The site on this nuclear transport factor 2 family protein from Rubrobacter posed a mixed chemical problem. Its strands offered aliphatic and aromatic side chains, but around them lay arginines, carboxylates and loops with exposed backbone. A binder had to cover the greasy part while finding partners for the polar groups it approached.

Target: MYRLFAERDDGGLRRLFDPGVEWVQMEGFPGGGRYVGADAIFGGAFAGLREDWEGWRAIVERYLDAGESVVALGFYEGTHRGTGRPMRAEFAHLVELGDGRIVRFVQYTDTFKQAEAAGLIREGRA

Starting binder, a 63-residue minibinder with two helices at the interface: MVTEKDVNKALRNLLLLEFPLNDWRHSGKASPERIKELEEMVDSSEKYHEKIVKEYEEQKKNQ

Co-folded model of the target and the binder:
């Protein structure tokens, strides 16, 4: 999954996704919300990240086998194209499986880090 | 007979192999030889996953 995203291999990703896959990006994350199906994920979630961020990476440091789910723990890195500011934020991803495909993805991350780098937050405790 | 547990296990094994590969390619945490070894394991796991999911879906058509 993460390798295929980095390689821009949409065909490979589509083979992993259930036709009705639910992709949930956390509220407050850039492009946050719920996407259903591969086309919505590619044209919404992924396209938005690539448009706004230079060198966007999701680096997995640990994984937990949770039976019919996998939990990936790691961090994002990237540079906002509009501000030139770097971003680093830890994440947890819940990846749910069904019928041999990914049926649901749920992101948990520190959305303040993306918003701060994008210049959307007043600095400090103003 | 291929079960849902069988195809989910194949996918889980593939994902667990594939998760570190992106990091290792770009971080220098593994040698080029180790990265190539992992790439070959991922390729084999992808092929197995595709095969077993196809068998599973064919069985469902016949039920």
């Amino acid at each position: 999954m993460y390798r295929l995203f980095a390689e821009r291999d949409d065909g490979g990703l589509r083979r992993l996704f259930d036709p009705g896959v639910e992709w949930v990006q956390m509220e407050g994350f850039p492009g946050g919300g719920r996407y259903v199906g591969a086309d919505a994920i590619f044209g919404g979630a992924f396209a938005g990240l690539r448009e706004d961020w230079e060198g966007w990476r999701a680096i997995v440091e640990r994984y937990l086998d949770a039976g019919e789910s996998v939990v990936a723990l790691g961090f994002y890195e990237g540079t906002h194209r509009g501000t030139g500011r770097p971003m680093r934020a830890e994440f947890a991803h819940l990846v749910e499986l069904g019928d041999g495909r990914i049926v649901r993805f749920v992101q948990y991350t520190d959305t303040f880090k993306q918003a701060e780098a994008a210049g959307l937050i007043r600095e400090g405790r103003a | 007979m291929v079960t849902e547990k069988d195809v989910n296990k194949a996918l889980r094994n593939l994902l667990l192999l594939e998760f570190p590969l992106n990091d290792w390619r770009h971080s220098g945490k593994a040698s080029p030889e180790r990265i190539k070894e992992l790439e070959e394991m991922v390729d084999s796991s992808e092929k197995y996953h595709e095969k077993i999911v196809k068998e599973y879906e064919e069985q469902k058509k016949n039920q």

All structures and binding effects described here were computed, and none was measured.

## Round 1: positions 4 and 60

Glutamine in place of Glu4, with isoleucine in place of Lys60, was predicted to be unfavorable for binding. Gln4 kept a hydrogen bond to the backbone of target Asp99 and removed a like-charge pairing, but Ile60 gave up the salt bridge to that aspartate. That loss probably outweighed the relief, and the starting design stayed.

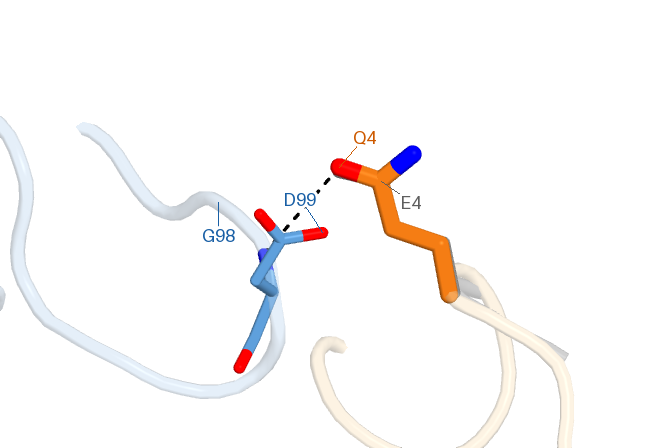
Glutamine in place of Glu4 near target Gly98 and Asp99, with the old side chain gray, the new one orange and the target blue. The close-ups each come from a single predicted structure, whose polar contacts are dashed; only those that persist from model to model count as bonds in the text.

## Round 2: positions 18 and 57

Against the starting design, aspartate in place of both Glu18 and Glu57 raised predicted affinity. The shorter acids kept their respective salt bridges to target Arg3 and Arg101, and binder Leu16 gained packing on target Val70. Such similar contacts hardly explained the gain, but both swaps were carried forward.

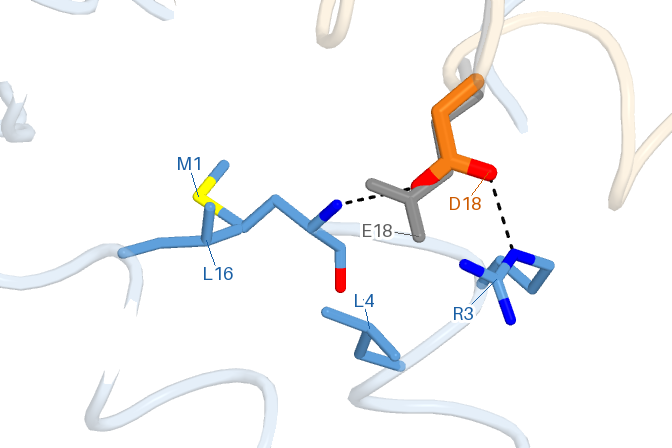
Aspartate in place of Glu18, beside target Met1 and Arg3.

## Round 3: positions 7, 8 and 12

With phenylalanine in place of Val7, aspartate in place of Asn8 and glutamine in place of Arg12, predicted affinity fell sharply. No reliable bound structure emerged. Val7 and Asn8 had lain against the target's Asp99–Gly100 loop, while Arg12 had paired with target Asp65. Added bulk, an acid near acids and the missing cation were all plausible causes.

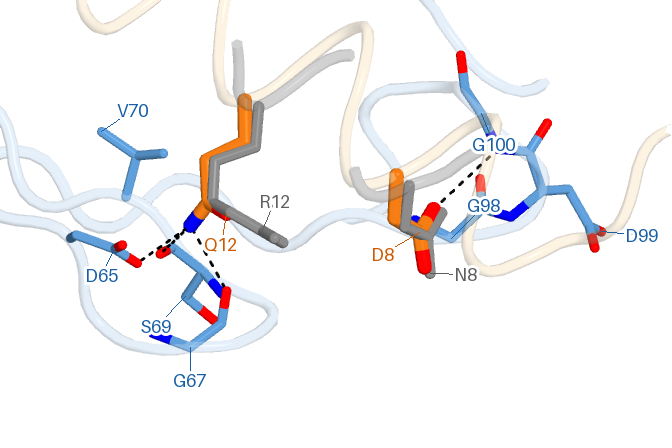
Glutamine in place of Arg12 and aspartate in place of Asn8, near target Asp65 and Asp99.

## Round 4: positions 8 and 56

Carrying serine in place of Asn8 and glutamate in place of Tyr56, the binder was predicted to bind far worse than the best design so far. Its placement became uncertain. Asn8 had hydrogen-bonded to target Glu68 and the backbone of Asp99 and Gly100, a span perhaps beyond serine. Glutamate, meanwhile, might have repelled target Asp99, which Tyr56 had hydrogen-bonded.

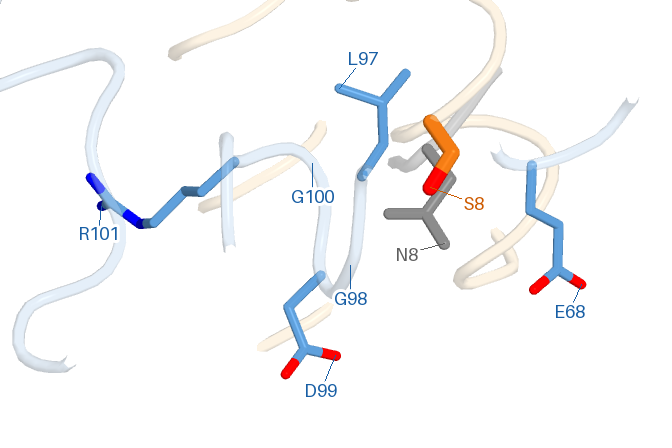
Serine in place of Asn8, near target Glu68, Asp99 and Gly100.

## Round 5: positions 8 and 12

Glutamine in place of Asn8, with glutamate in place of Arg12, was strongly unfavorable in the prediction. Gln8 still bonded to the loop backbone, though it lost target Glu68. Glu12 turned the salt bridge with target Asp65 into a like-charge encounter, which seemed the likelier cause.

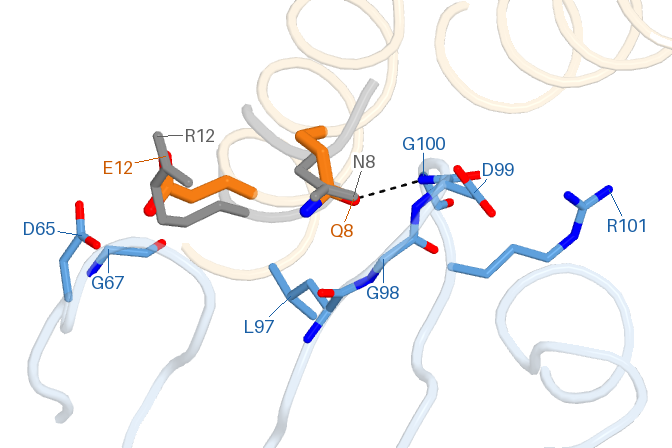
Glutamine in place of Asn8 and glutamate in place of Arg12, near target Asp65 and Gly98.

## Round 6: positions 15 and 46

Relative to the best design so far, glutamine in place of Leu15 and lysine in place of Glu46 greatly lowered predicted affinity. The complex could not be modelled reliably. Leu15 had only grazed target Met1, Leu16, Val95 and Leu97, but those greasy surroundings probably suited an amide poorly. Lysine also reversed the charge that had paired with target Arg3.

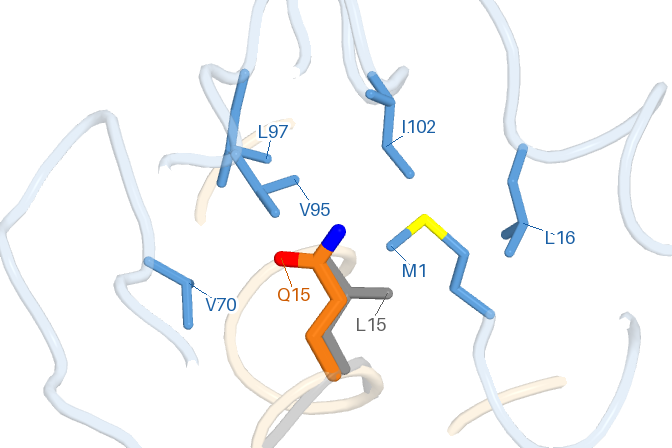
Glutamine in place of Leu15, laid onto the earlier design's pose near target Val95 and Leu97.

## Round 7: positions 18 and 20

With valine in place of Asp18 and arginine in place of Pro20, predicted affinity rose. Val18 surrendered the salt bridge to target Arg3, but Arg20 hydrogen-bonded to target Tyr63, where proline had only packed. Binder Asn22 also reached the backbone of target Val60. Removing a proline may have eased the first helix into position. Both swaps were kept.

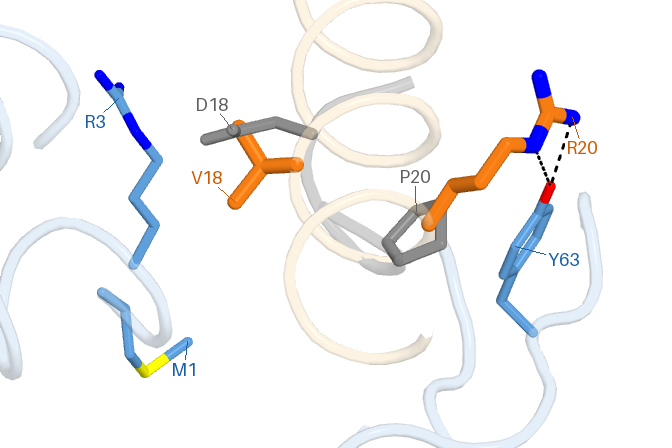
Valine in place of Asp18 and arginine in place of Pro20, with target Arg3 and Tyr63.

## Round 8: positions 21 and 23

Carrying phenylalanine in place of Leu21 and tyrosine in place of Asp23, the binder was expected to bind much like the best design so far. Phe21, like the leucine, scarcely met the target. Tyr23 packed on target Glu61, but binder Asn22 lost its backbone bond, perhaps cancelling any gain. Neither swap was kept.

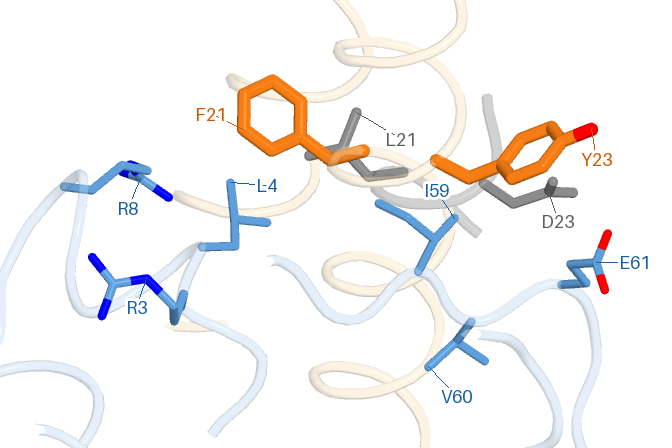
Tyrosine in place of Asp23 and phenylalanine in place of Leu21, with target Glu61 and Arg8.

## Round 9: positions 11 and 46

Phenylalanine in place of Leu11, with glutamine in place of Glu46, was computed to be unfavorable. Phe11 met the same target residues as leucine, including Leu97 and Ile102. Glu46 had made little contact in this design, while Gln46 hydrogen-bonded to target Arg8. The contacts did not explain the decline.

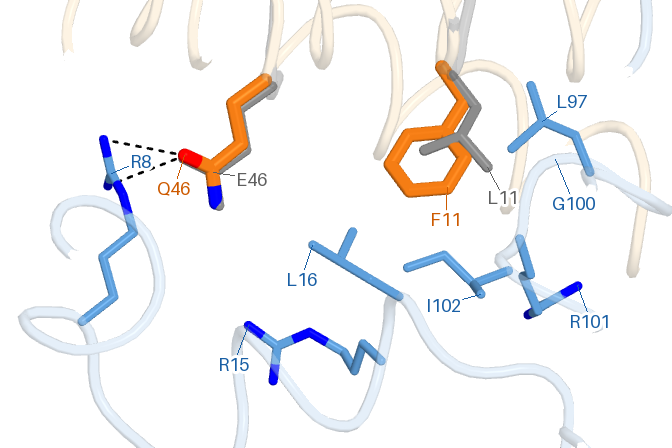
Phenylalanine in place of Leu11 and glutamine in place of Glu46, with target Leu97, Ile102 and Arg8.

## Round 10: positions 11 and 21

Against the best design so far, glutamine in place of Leu11 and aspartate in place of Leu21 lowered predicted affinity steeply. Asp21 gained a salt bridge to target Arg3, but Gln11 lost packing on target Leu16, Arg101 and Ile102. A new ion pair apparently could not repay the lost hydrophobic contact.

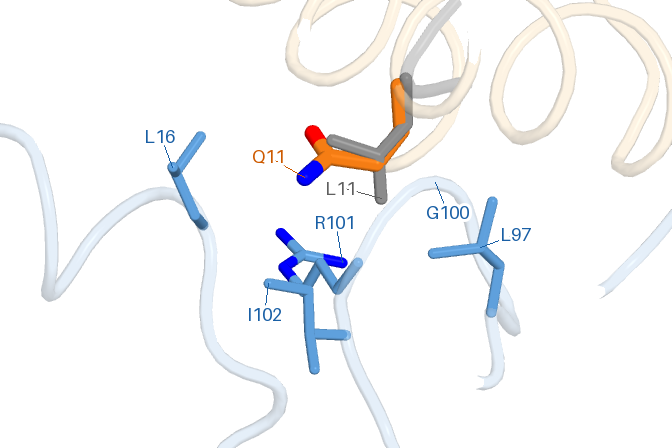
Glutamine in place of Leu11, near target Leu16, Leu97 and Ile102.

## Round 11: positions 16, 19 and 20

With isoleucine in place of Leu16, aspartate in place of Phe19 and phenylalanine in place of Arg20, predicted affinity fell a long way. Ile16 still packed on target Tyr63, but Phe20 found no stable partner. Asp19 hydrogen-bonded to Tyr63 while abandoning target Tyr2, Val60, Val70 and Ala72. Uncovering that nonpolar patch was probably the main cost.

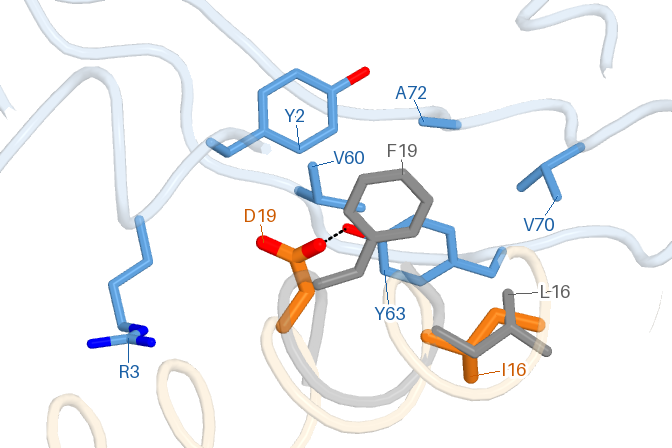
Aspartate in place of Phe19 and isoleucine in place of Leu16, with target Tyr2, Tyr63 and Val70.

## Round 12: positions 18, 23 and 57

Carrying aspartate in place of Val18, histidine in place of Asp23 and glutamate in place of Asp57, the binder was predicted to bind better than the best design so far. Where valine had made little contact, Asp18 hydrogen-bonded to the backbone of target Met1, Tyr2 and Arg3, as suits a carboxylate at a helix start. His23 bonded to the backbone of target Val60 and packed on Glu61, both of which aspartate had only brushed. Glu57 preserved the bridge to target Arg101. All were carried forward, their separate contributions unknown.

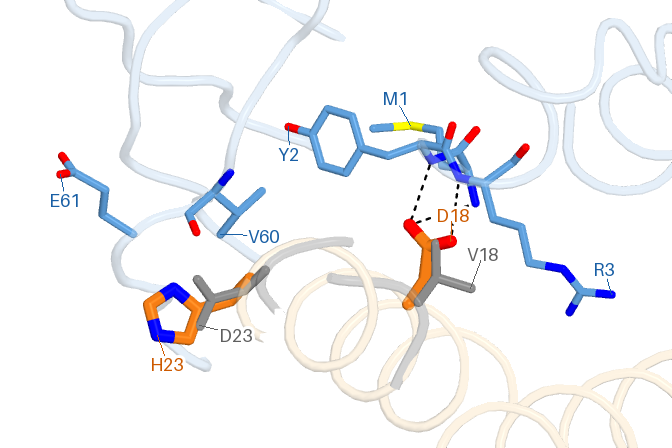
Aspartate in place of Val18 and histidine in place of Asp23, with target Met1, Tyr2, Arg3 and Val60.

## Round 13: positions 15 and 26

Arginine in place of Leu15, with leucine in place of His26, was predicted to be highly unfavorable. No dependable complex resulted. Leu15 had packed on target Val70, and His26 on target Arg57 and Ile59. A charge in the greasy patch was the more obvious suspect, echoing round 6, although neither round changed Leu15 alone.

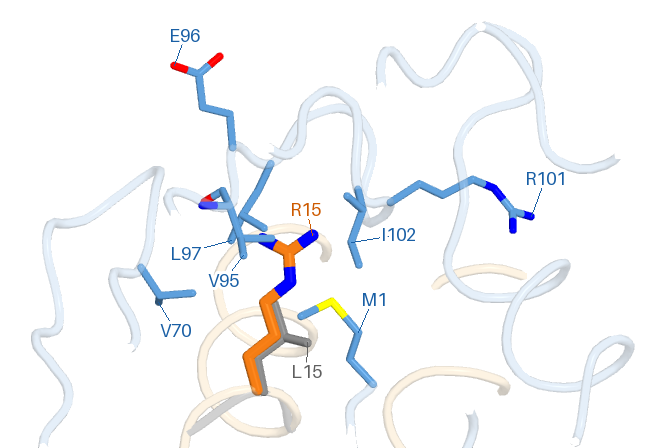
Arginine in place of Leu15, laid onto the earlier design's pose near target Val70 and Leu97.

## Round 14: positions 18 and 26

Compared with the best design so far, glutamate in place of Asp18 and tyrosine in place of His26 left predicted affinity about level. Glu18 exchanged the backbone bonds for a salt bridge to target Arg3, apparently a fair trade. Tyr26 packed on target Arg57 and Ile59 as histidine had. Neither was adopted.

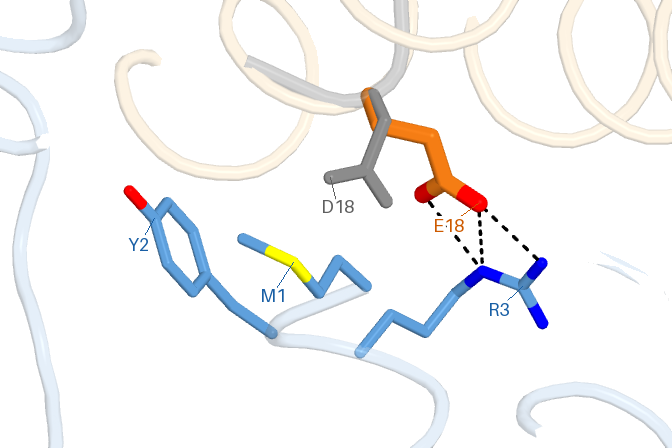
Glutamate in place of Asp18, beside target Met1, Tyr2 and Arg3.

## Round 15: positions 19 and 46

With methionine in place of both Phe19 and Glu46, predicted affinity held roughly steady. Met19 covered the same target residues, Tyr2, Tyr63, Val70 and Ala72, suggesting that nonpolar bulk mattered more than aromaticity. Met46 traded a salt bridge with target Arg3 for packing on target Leu4. The best design so far stood.

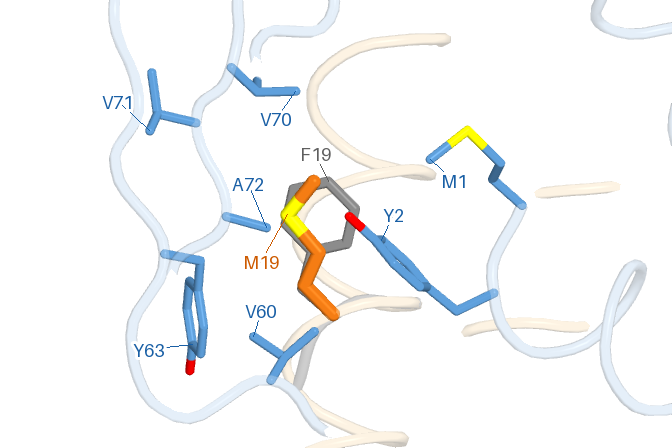
Methionine in place of Phe19, among target Tyr2, Tyr63, Val70 and Ala72.

## Round 16: positions 20 and 50

Carrying methionine in place of Arg20 and glutamine in place of Glu50, the binder was expected to bind about as well as the best design so far. Met20 packed on target Tyr63 without the hydrogen bond, and Gln50 lost the salt bridge to target Arg15. Neither polar contact seemed essential, and the swaps were not retained.

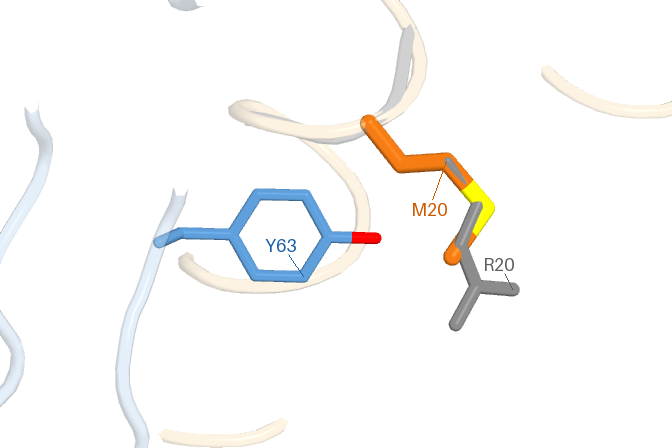
Methionine in place of Arg20, beside target Tyr63.

## What the predictions favored

The overall best design came from round 12: MVTEKDVNKALRNLLLLDFRLNHWRHSGKASPERIKELEEMVDSSEKYHEKIVKEYEEQKKNQ

It had a confidently modelled interface and was predicted to bind far better than the start. Its net changes were aspartate in place of Glu18, arginine in place of Pro20 and histidine in place of Asp23.

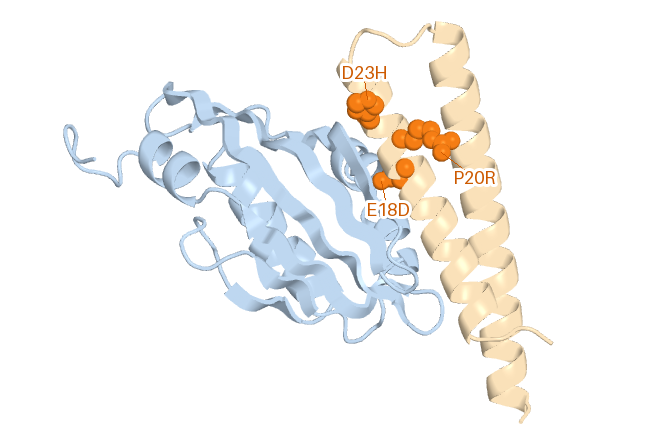
The final complex, with the target pale blue, the binder pale orange and side chains differing from the start as orange spheres.

Because swaps always came in groups, each preference remained an inference. The predictions favored a nonpolar core on the first helix: leucine at 11 against target Leu97 and Ile102, leucine at 15 by target Val70, and phenylalanine or methionine at 19 against target Tyr2, Tyr63 and Ala72. Around it, they favored binder Asn8 on the target's Asp99–Gly100 loop, Arg12 opposite target Asp65, and Tyr56 and Lys60 on target Asp99.

The improved design also bonded to exposed target backbone through Asp18, Asn22 and His23, while position 20 accepted arginine or methionine against target Tyr63. Binder positions 18, 46 and 50 allowed some latitude. The changes to avoid, on these predictions, were polar or charged side chains at 11, 15 and 19, disturbing Asn8 or Arg12, and acids facing target Asp65 or Asp99 in place of their bonding partners.